Student: The target is 3-oxoacyl-ACP synthase from Flavobacteriales: MKNLKDLLFDHCENNINSKLKNYLKIDQELFKSLNEETKSSAGDKHETTRAMIQIEREKNSNRIKEIERLKKNLVLVKSVKPNNLDVKIGSIIFTTTKNYFISISSEIYKSNTNKIYCISPNSPIAKEYLGKKNGDIITFNKVKSRIEKII

The starting binder is a nanobody: QVQLQESGGGLVQPGGSLRLSCAASGDISSLNNVGWYRQAPGHQRELVAVKTKDGITYYTESVKGRFTISRDNARKMVYLQMNSLKPEDTAVYYCNADNFNPSYYLDRVYDYWGQGTQVTVSS

Predicted starting complex, target first:
Amino acid sequence: MKNLKDLLFDHCENNINSKLKNYLKIDQELFKSLNEETKSSAGDKHETTRAMIQIEREKNSNRIKEIERLKKNLVLVKSVKPNNLDVKIGSIIFTTTKNYFISISSEIYKSNTNKIYCISPNSPIAKEYLGKKNGDIITFNKVKSRIEKII
Amino acid sequence: QVQLQESGGGLVQPGGSLRLSCAASGDISSLNNVGWYRQAPGHQRELVAVKTKDGITYYTESVKGRFTISRDNARKMVYLQMNSLKPEDTAVYYCNADNFNPSYYLDRVYDYWGQGTQVTVSS
């Protein structure tokens, strides 16, 4: 029986893998477009189009590299023993308003009993929670939330 | 700025061994994670192994028990000992290092990659 943290890691991994699949598909489409331009004779219009395709491939390649790094980070977070004393990367935070999982930005996790926002540690909301302890009050966008449980 | 350079790749028969080395141009003692990735033709690049400063290790399932990652911060080296090699281990292997630490937030992310070294396991 998987616990909640395992379910959230799986959710984030599935989201990451879905994004990676999409970025790889985009790269394949851009590569095909580049090959079509490669067979044209030299000309200003075709060289400009090739340059634009190469720029988009580079942007997409950076997204893929970020996904690779995030997958490693999730593996490392899973390998660290839980510490319920303070909010860290990999914490599940239950509050009087919203619940959060600090790992990567992902789609919201919804189950019969839990609604948990998956957020990046770099997000403004995550920065307010990092380092906080059970019972602490966080004010974000004029809304007060009290930390009720950290897992 | 750290630069990483792999060496030690090559052609080996199934069941053989190789030791990959990764030399860093700068101090890697402050980088929490060192690791190895690999990419076979037609496949996504995958994480093979990672080792933290604290000694935590991870290995992907297909290499557990056969591969060993190590780091020598004084010599600025990262190693991957690969034993009992199989044809499916054929890939370009990349050294990687970064400063991610799950225990605390870092304002600046450092993520360094080598150029890759080819490993070919052929019967």
């Amino acid at each position: 029986m998987k616990n909640l943290k395992d379910l959230l890691f799986d959710h984030c991994e599935n989201n990451i893998n879905s994004k990676l699949k999409n970025y790889l598909k985009i790269d394949q489409e851009l590569f095909k477009s580049l090959n079509e331009e490669t067979k044209s004779s030299a000309g200003d219009k075709h060289e400009t189009t090739r340059a634009m395709i190469q720029i988009e491939r580079e942007k997409n390649s950076n997204r893929i590299k970020e996904i690779e790094r995030l997958k490693k980070n999730l593996v490392l977070v899973k390998s660290v023993k839980p510490n319920n004393l303070d909010v860290k990367i990999g914490s599940i935070i239950f509050t009087t308003t919203k619940n959060y999982f600090i790992s990567i930005s992902s789609e919201i996790y919804k189950s019969n009993t839990n609604k948990i926002y998956c957020i990046s540690p770099n997000s403004p909301i995550a920065k307010e929670y990092l380092g906080k302890k059970n019972g602490d009050i966080i004010t974000f966008n004029k809304v007060k939330s009290r930390i009720e449980k950290i897992i | 700025q750290v630069q990483l350079q792999e060496s030690g790749g090559g052609l080996v028969q199934p069941g053989g061994s190789l030791r990959l080395s990764c030399a860093a141009s700068g101090d890697i003692s402050s980088l929490n994670n060192v690791g190895w990735y690999r990419q076979a033709p037609g496949h996504q690049r995958e994480l093979v192994a990672v080792k933290t400063k604290d000694g935590i290790t991870y290995y992907t399932e297909s290499v557990k028990g056969r591969f060993t990652i190590s780091r020598d911060n004084a010599r600025k080296m990262v190693y991957l000992q690969m034993n009992s090699l199989k044809p499916e281990d054929t890939a370009v292997y990349y050294c990687n290092a970064d400063n991610f630490n799950p225990s605390y937030y870092l304002d600046r992310v450092y993520d360094y990659w080598g150029q890759g070294t080819q490993v070919t396991v052929s019967s």

Where do they meet?

Tutor: Mainly along a target helix that runs from charged E68, R69 and K72 to hydrophobic V75, L76 and V77, with loops nearby. Numbering is sequential along each chain, without an antibody scheme. The binder's framework R45 forms a salt bridge with target E68. In its CDR3 loop, D98 pairs with target K72, and F100 nestles among target N73, L76, V77 and I89. All structures and outcomes here come from computation, not from experiment.

Student: The first round makes the substitution S103G in CDR3. What happens?

Tutor: It is predicted to be deleterious. Serine only grazes target K88, and glycine makes no lasting contact. So small a loss hardly explains the result, though a more flexible loop might.

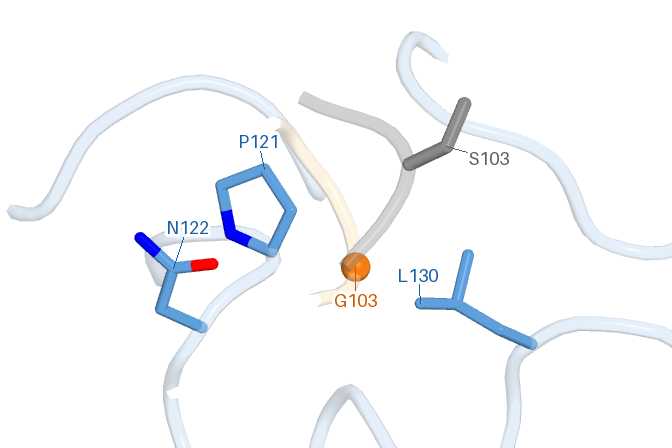
S103G near target P121, N122 and L130, with the old binder laid onto the new pose, the old side chain gray, the new one orange and target residues blue. Only one of the repeated predictions is pictured each time, with dashes for its possible hydrogen bonds; the text counts only contacts that most of the models share.

Student: What about N33G in CDR1 with Y104S in CDR3?

Tutor: The pair is also predicted to be deleterious. Binder position 33 trades a light touch on target L76 for a backbone hydrogen bond to K72, while position 104 skims target I89 either way. New contacts appear elsewhere with target K72, S79 and I89, so the contacts don't account for the setback, and neither substitution can be singled out.

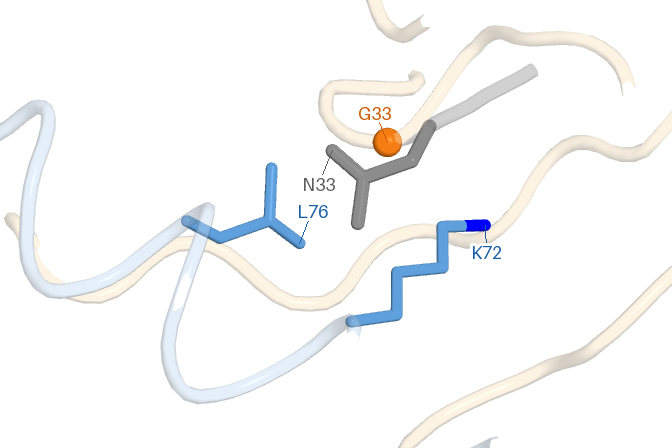
N33G with target K72 and L76.

Student: And V50F, in CDR2?

Tutor: That is predicted to be neutral, so valine stays. Valine rests on target L76, and the larger ring reaches K72 and V75 too. Binder Q44 gains contacts with target D27, S61 and I64, but binder R45 loses its salt bridge to target E68. The gains and losses may cancel.

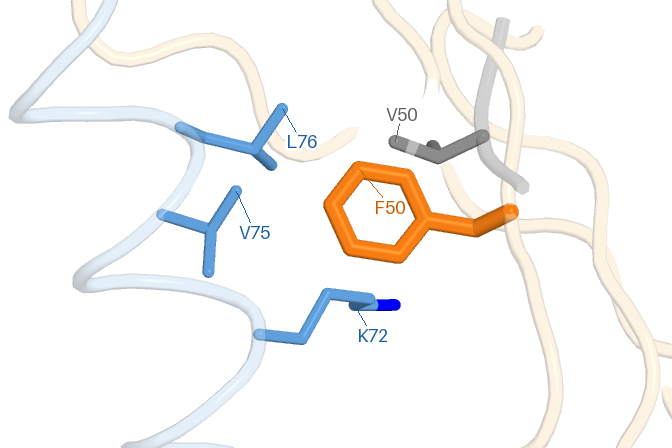
V50F with target K72, V75 and L76.

Student: How does D98E in CDR3 fare?

Tutor: It is predicted to be strongly deleterious. Aspartate pairs with target K72, whereas the glutamate variant cannot be placed reliably on the target. The charge is the same and the side chain just one carbon longer, which suggests that reach and geometry matter here.

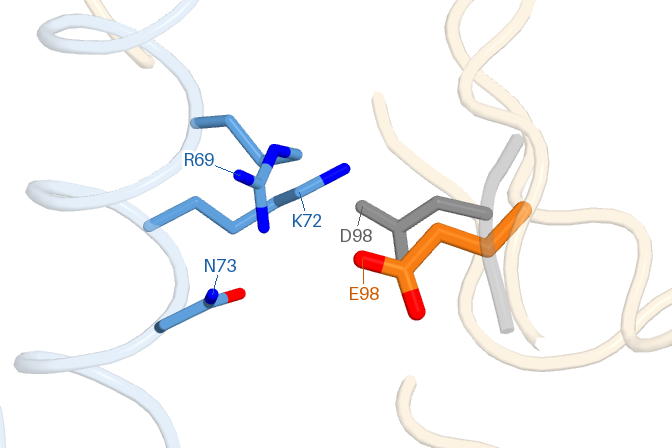
D98E, laid onto the earlier design's pose, with target R69, K72 and N73.

Student: Suppose D98Y and F100Y go in together.

Tutor: The prediction is deleterious. The binder sits differently, giving up the salt bridge to target K72 and the phenylalanine's hydrophobic seat. Its Y98 lies against target K59 and R63 and hydrogen-bonds to target N62, which its Y100 also touches. Either substitution could be responsible. The starting sequence remains the best design so far.

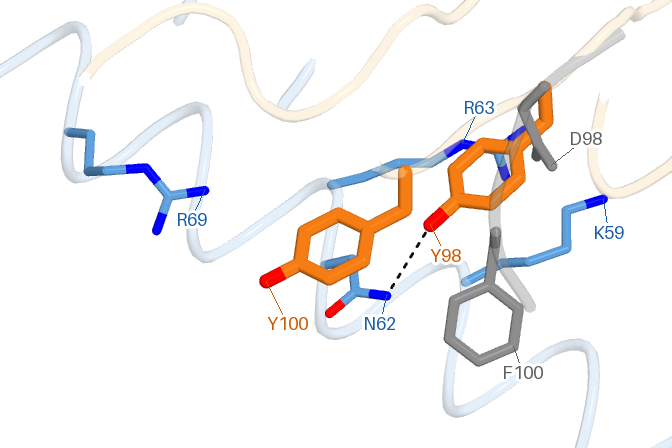
D98Y and F100Y with target K59, N62, R63 and R69, the old binder laid onto the new pose.

Student: What do Y104G and L106Y, both in CDR3, do?

Tutor: Together they are predicted to be beneficial, and both are carried forward. Glycine grazes target I89, as tyrosine does before it. Binder L106 has no stable partner, while Y106 brushes target R69, N73 and N122. Such faint contacts explain little. Glycine may let the loop bend more comfortably, or the new ring may cover more surface, but this round cannot separate the two.

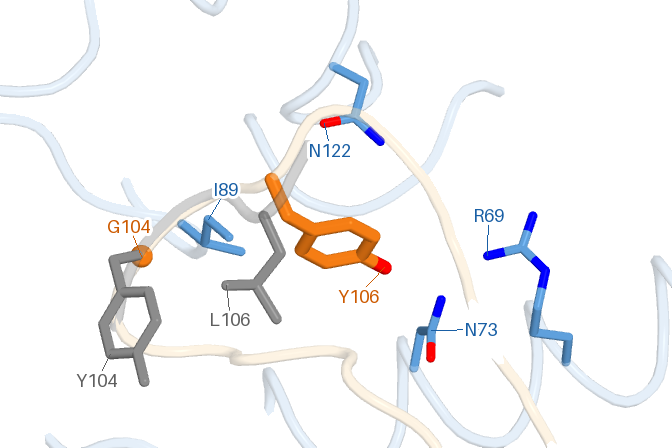
Y104G and L106Y with target R69, N73, I89 and N122.

Student: On that background, what about D111W, toward the end of CDR3?

Tutor: It is predicted to be beneficial and joins the best design so far. Aspartate hardly reaches target R69, whereas tryptophan lies against K65 and R69, whose long side chains offer a good surface for an aromatic ring. Elsewhere, binder G104 gains a backbone-to-backbone hydrogen bond with target I89, binder Y105 meets target K88, and binder V50 meets target K72. The benefit may owe as much to these adjustments as to the ring.

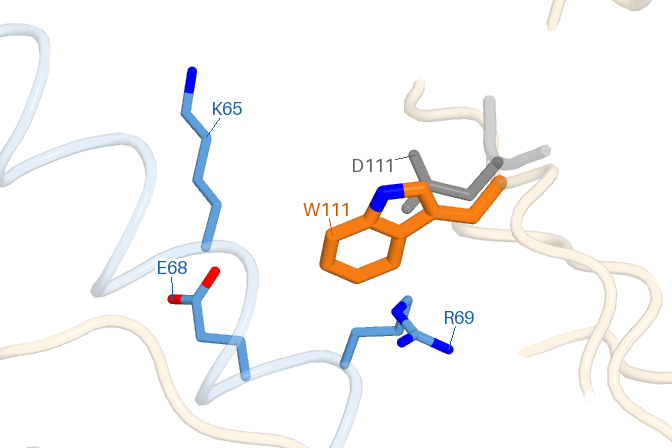
D111W with target K65, E68 and R69.

Student: How does S103G behave in this altered loop?

Tutor: This time it is predicted to be neutral, and serine is retained. Light contacts with target V80 and K88 give way to a hydrogen bond between the backbones of binder G103 and target I89. A new bond need not bring a net gain, and the contrast with the first round suggests that the surrounding loop shapes this substitution's effect.

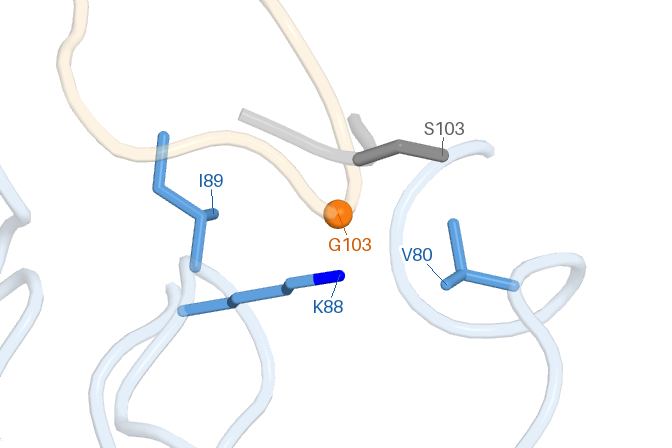
S103G with target V80, K88 and I89.

Student: What comes of F100E?

Tutor: A strongly deleterious effect is predicted. Phenylalanine sits among target N73, L76, V77 and I89, but glutamate finds no consistent partner and the binder shifts to another pose. That largely hydrophobic patch probably cannot compensate a carboxylate for the water it would have to shed.

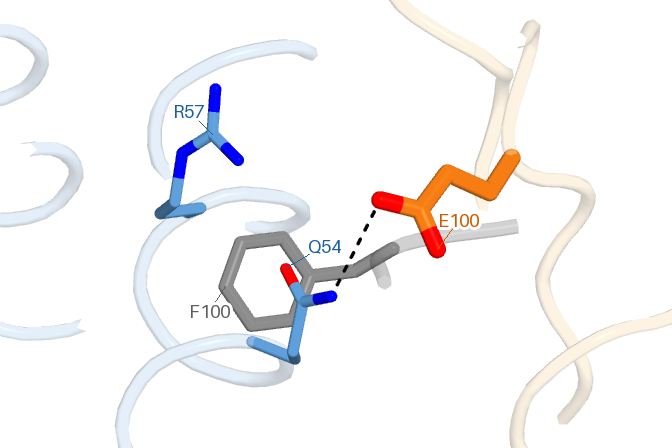
F100E with target Q54 and R57, the old binder laid onto the new pose.

Student: And V50I combined with D98P?

Tutor: That too is predicted to be strongly deleterious. Binder V50 on target K72 and L76, and the D98 salt bridge, are replaced by a different arrangement, with isoleucine on target T48 and M52 and proline on T48. Proline removes the charge and constrains the backbone, making it a plausible cause given the other results at position 98, but V50I is not tested alone.

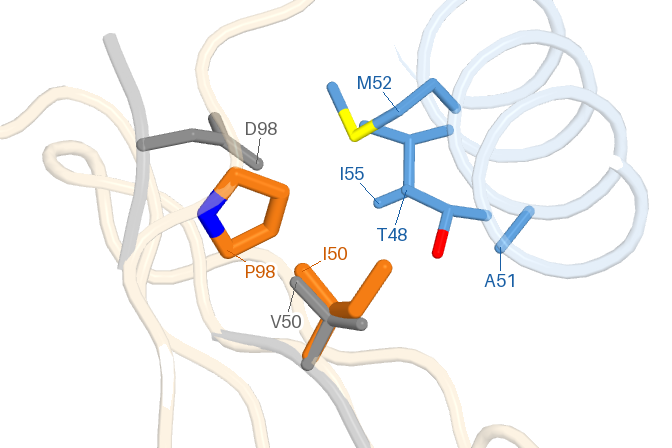
V50I and D98P with target T48, A51, M52 and I55, the old binder laid onto the new pose.

Student: What does G104K do?

Tutor: It is predicted to be deleterious, so glycine stays. The backbone hydrogen bond to target I89 dwindles to a glancing contact. Next door, binder Y105 loses target D86, K88 and G131 and meets K127 instead, while binder Y37 gains a hydrogen bond to the backbone of target E68. Glycine may permit a close approach that a side chain hinders.

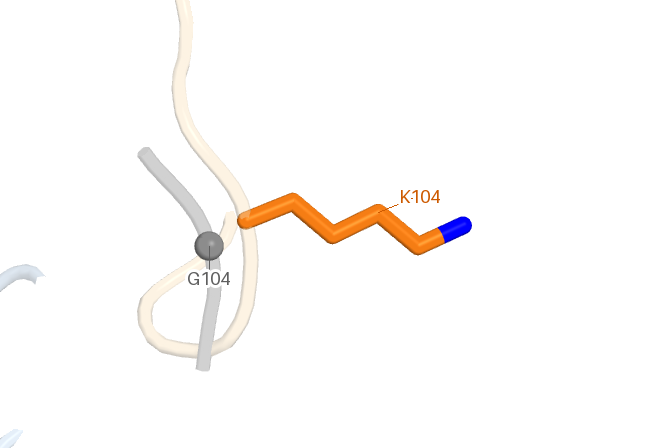
G104K, with no target residue close enough to be drawn.

Student: And its neighbour, Y105T?

Tutor: The substitution is predicted to be deleterious. Tyrosine hydrogen-bonds to target D86 and leans on K88 and G131, while threonine holds none of them, presumably because it is too short. Binder Y106 settles against target N122, but binder G104 loses its bond to target I89, and binder D107 loses its salt bridge to target R69 and its backbone hydrogen bond to N122. The tyrosine seems to anchor this whole stretch.

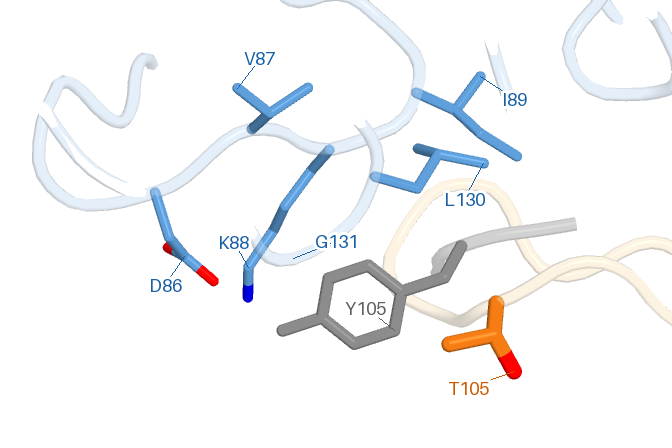
Y105T with target D86, V87, K88, I89, L130 and G131.

Student: What about F100M with S103F?

Tutor: They are predicted to be strongly deleterious. Beforehand, binder F100 occupies its hydrophobic patch and S103 skims target V80 and K88. Afterwards there is no trustworthy pose from which to read contacts. Flexible methionine may replace the ring poorly, or the bulk at position 103 may crowd the loop.

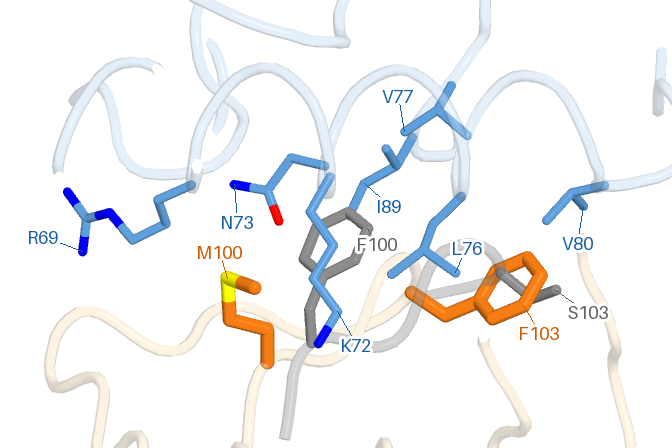
F100M and S103F with target R69, K72, N73, L76, V77, V80 and I89.

Student: How about Y58L in CDR2 with Y106T in CDR3?

Tutor: Again the prediction is strongly deleterious, leaving the best design so far unchanged. Binder Y58 rests on target V75, and binder Y106 lightly touches target I89, P121 and N122. With both rings gone, the binder's placement is uncertain, and there is no telling which loss matters more.

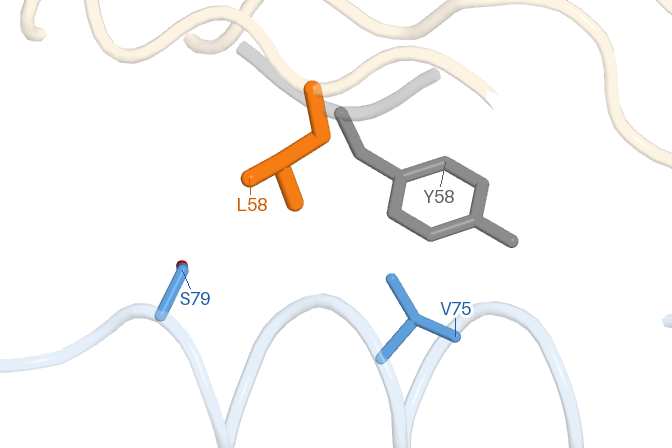
Y58L with target V75 and S79.

Student: What happens with Y110D in CDR3?

Tutor: It is predicted to be beneficial and is kept. Neither residue has a persistent contact with the target, and binder V50 even loses its contact with target K72, so the contacts offer no explanation. Extra negative charge might suit the target's lysines and arginines from a distance, but that is conjecture.

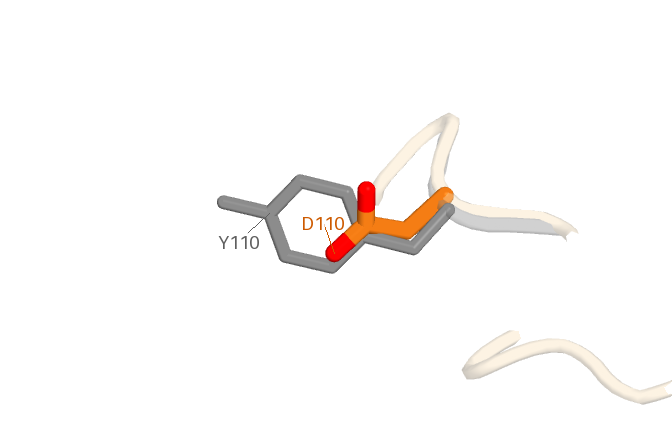
Y110D, with no target residue near enough to be shown.

Student: And W111D, putting the aspartate back?

Tutor: The reversal is predicted to be neutral, so tryptophan remains. Its ring covers target K65, E68 and R69, while aspartate only brushes R69. Those contacts therefore look dispensable here, despite the earlier benefit of D111W. Perhaps the neighbouring binder D110 changes what position 111 contributes.

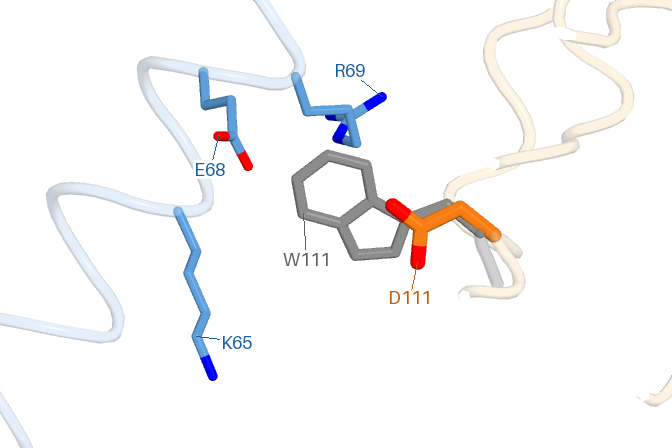
W111D with target K65, E68 and R69.

Student: Which design comes out best overall?

Tutor: The one carrying Y104G, L106Y, Y110D and D111W. It is predicted to be far better than the start, with a confidently modelled interface. Its sequence is: QVQLQESGGGLVQPGGSLRLSCAASGDISSLNNVGWYRQAPGHQRELVAVKTKDGITYYTESVKGRFTISRDNARKMVYLQMNSLKPEDTAVYYCNADNFNPSGYYDRVDWYWGQGTQVTVSS

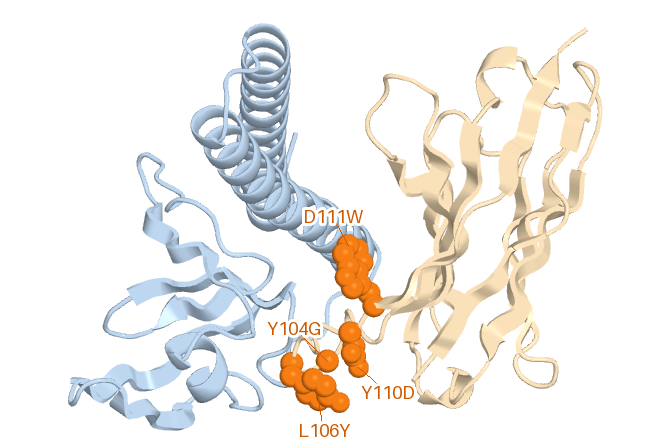
The whole final complex, with the target pale blue, the binder pale orange and side chains that differ from the start as orange spheres.

Student: So what does this target want from a binder?

Tutor: The predictions favor a short acidic side chain at binder position 98 to pair with target K72, and a hydrophobic ring at 100 against target L76, V77 and I89. They favor glycine at binder 104, whose backbone can bond to target I89, and tyrosine at 105 to reach target D86, K88 and G131. Around that core, binder R45 and D107 pair with target E68 and R69, while binder V50 and Y58 cover target L76 and V75.

The case for binder Y58 and Y106 rests only on paired substitutions. Binder D110 is favored without a clear structural reason, and once it is present, position 111 accepts tryptophan or aspartate. The predictions argue against lengthening or replacing the binder's D98, putting a negative charge at 100, placing lysine at 104 or shortening Y105. They also caution against judging a substitution by added contacts alone.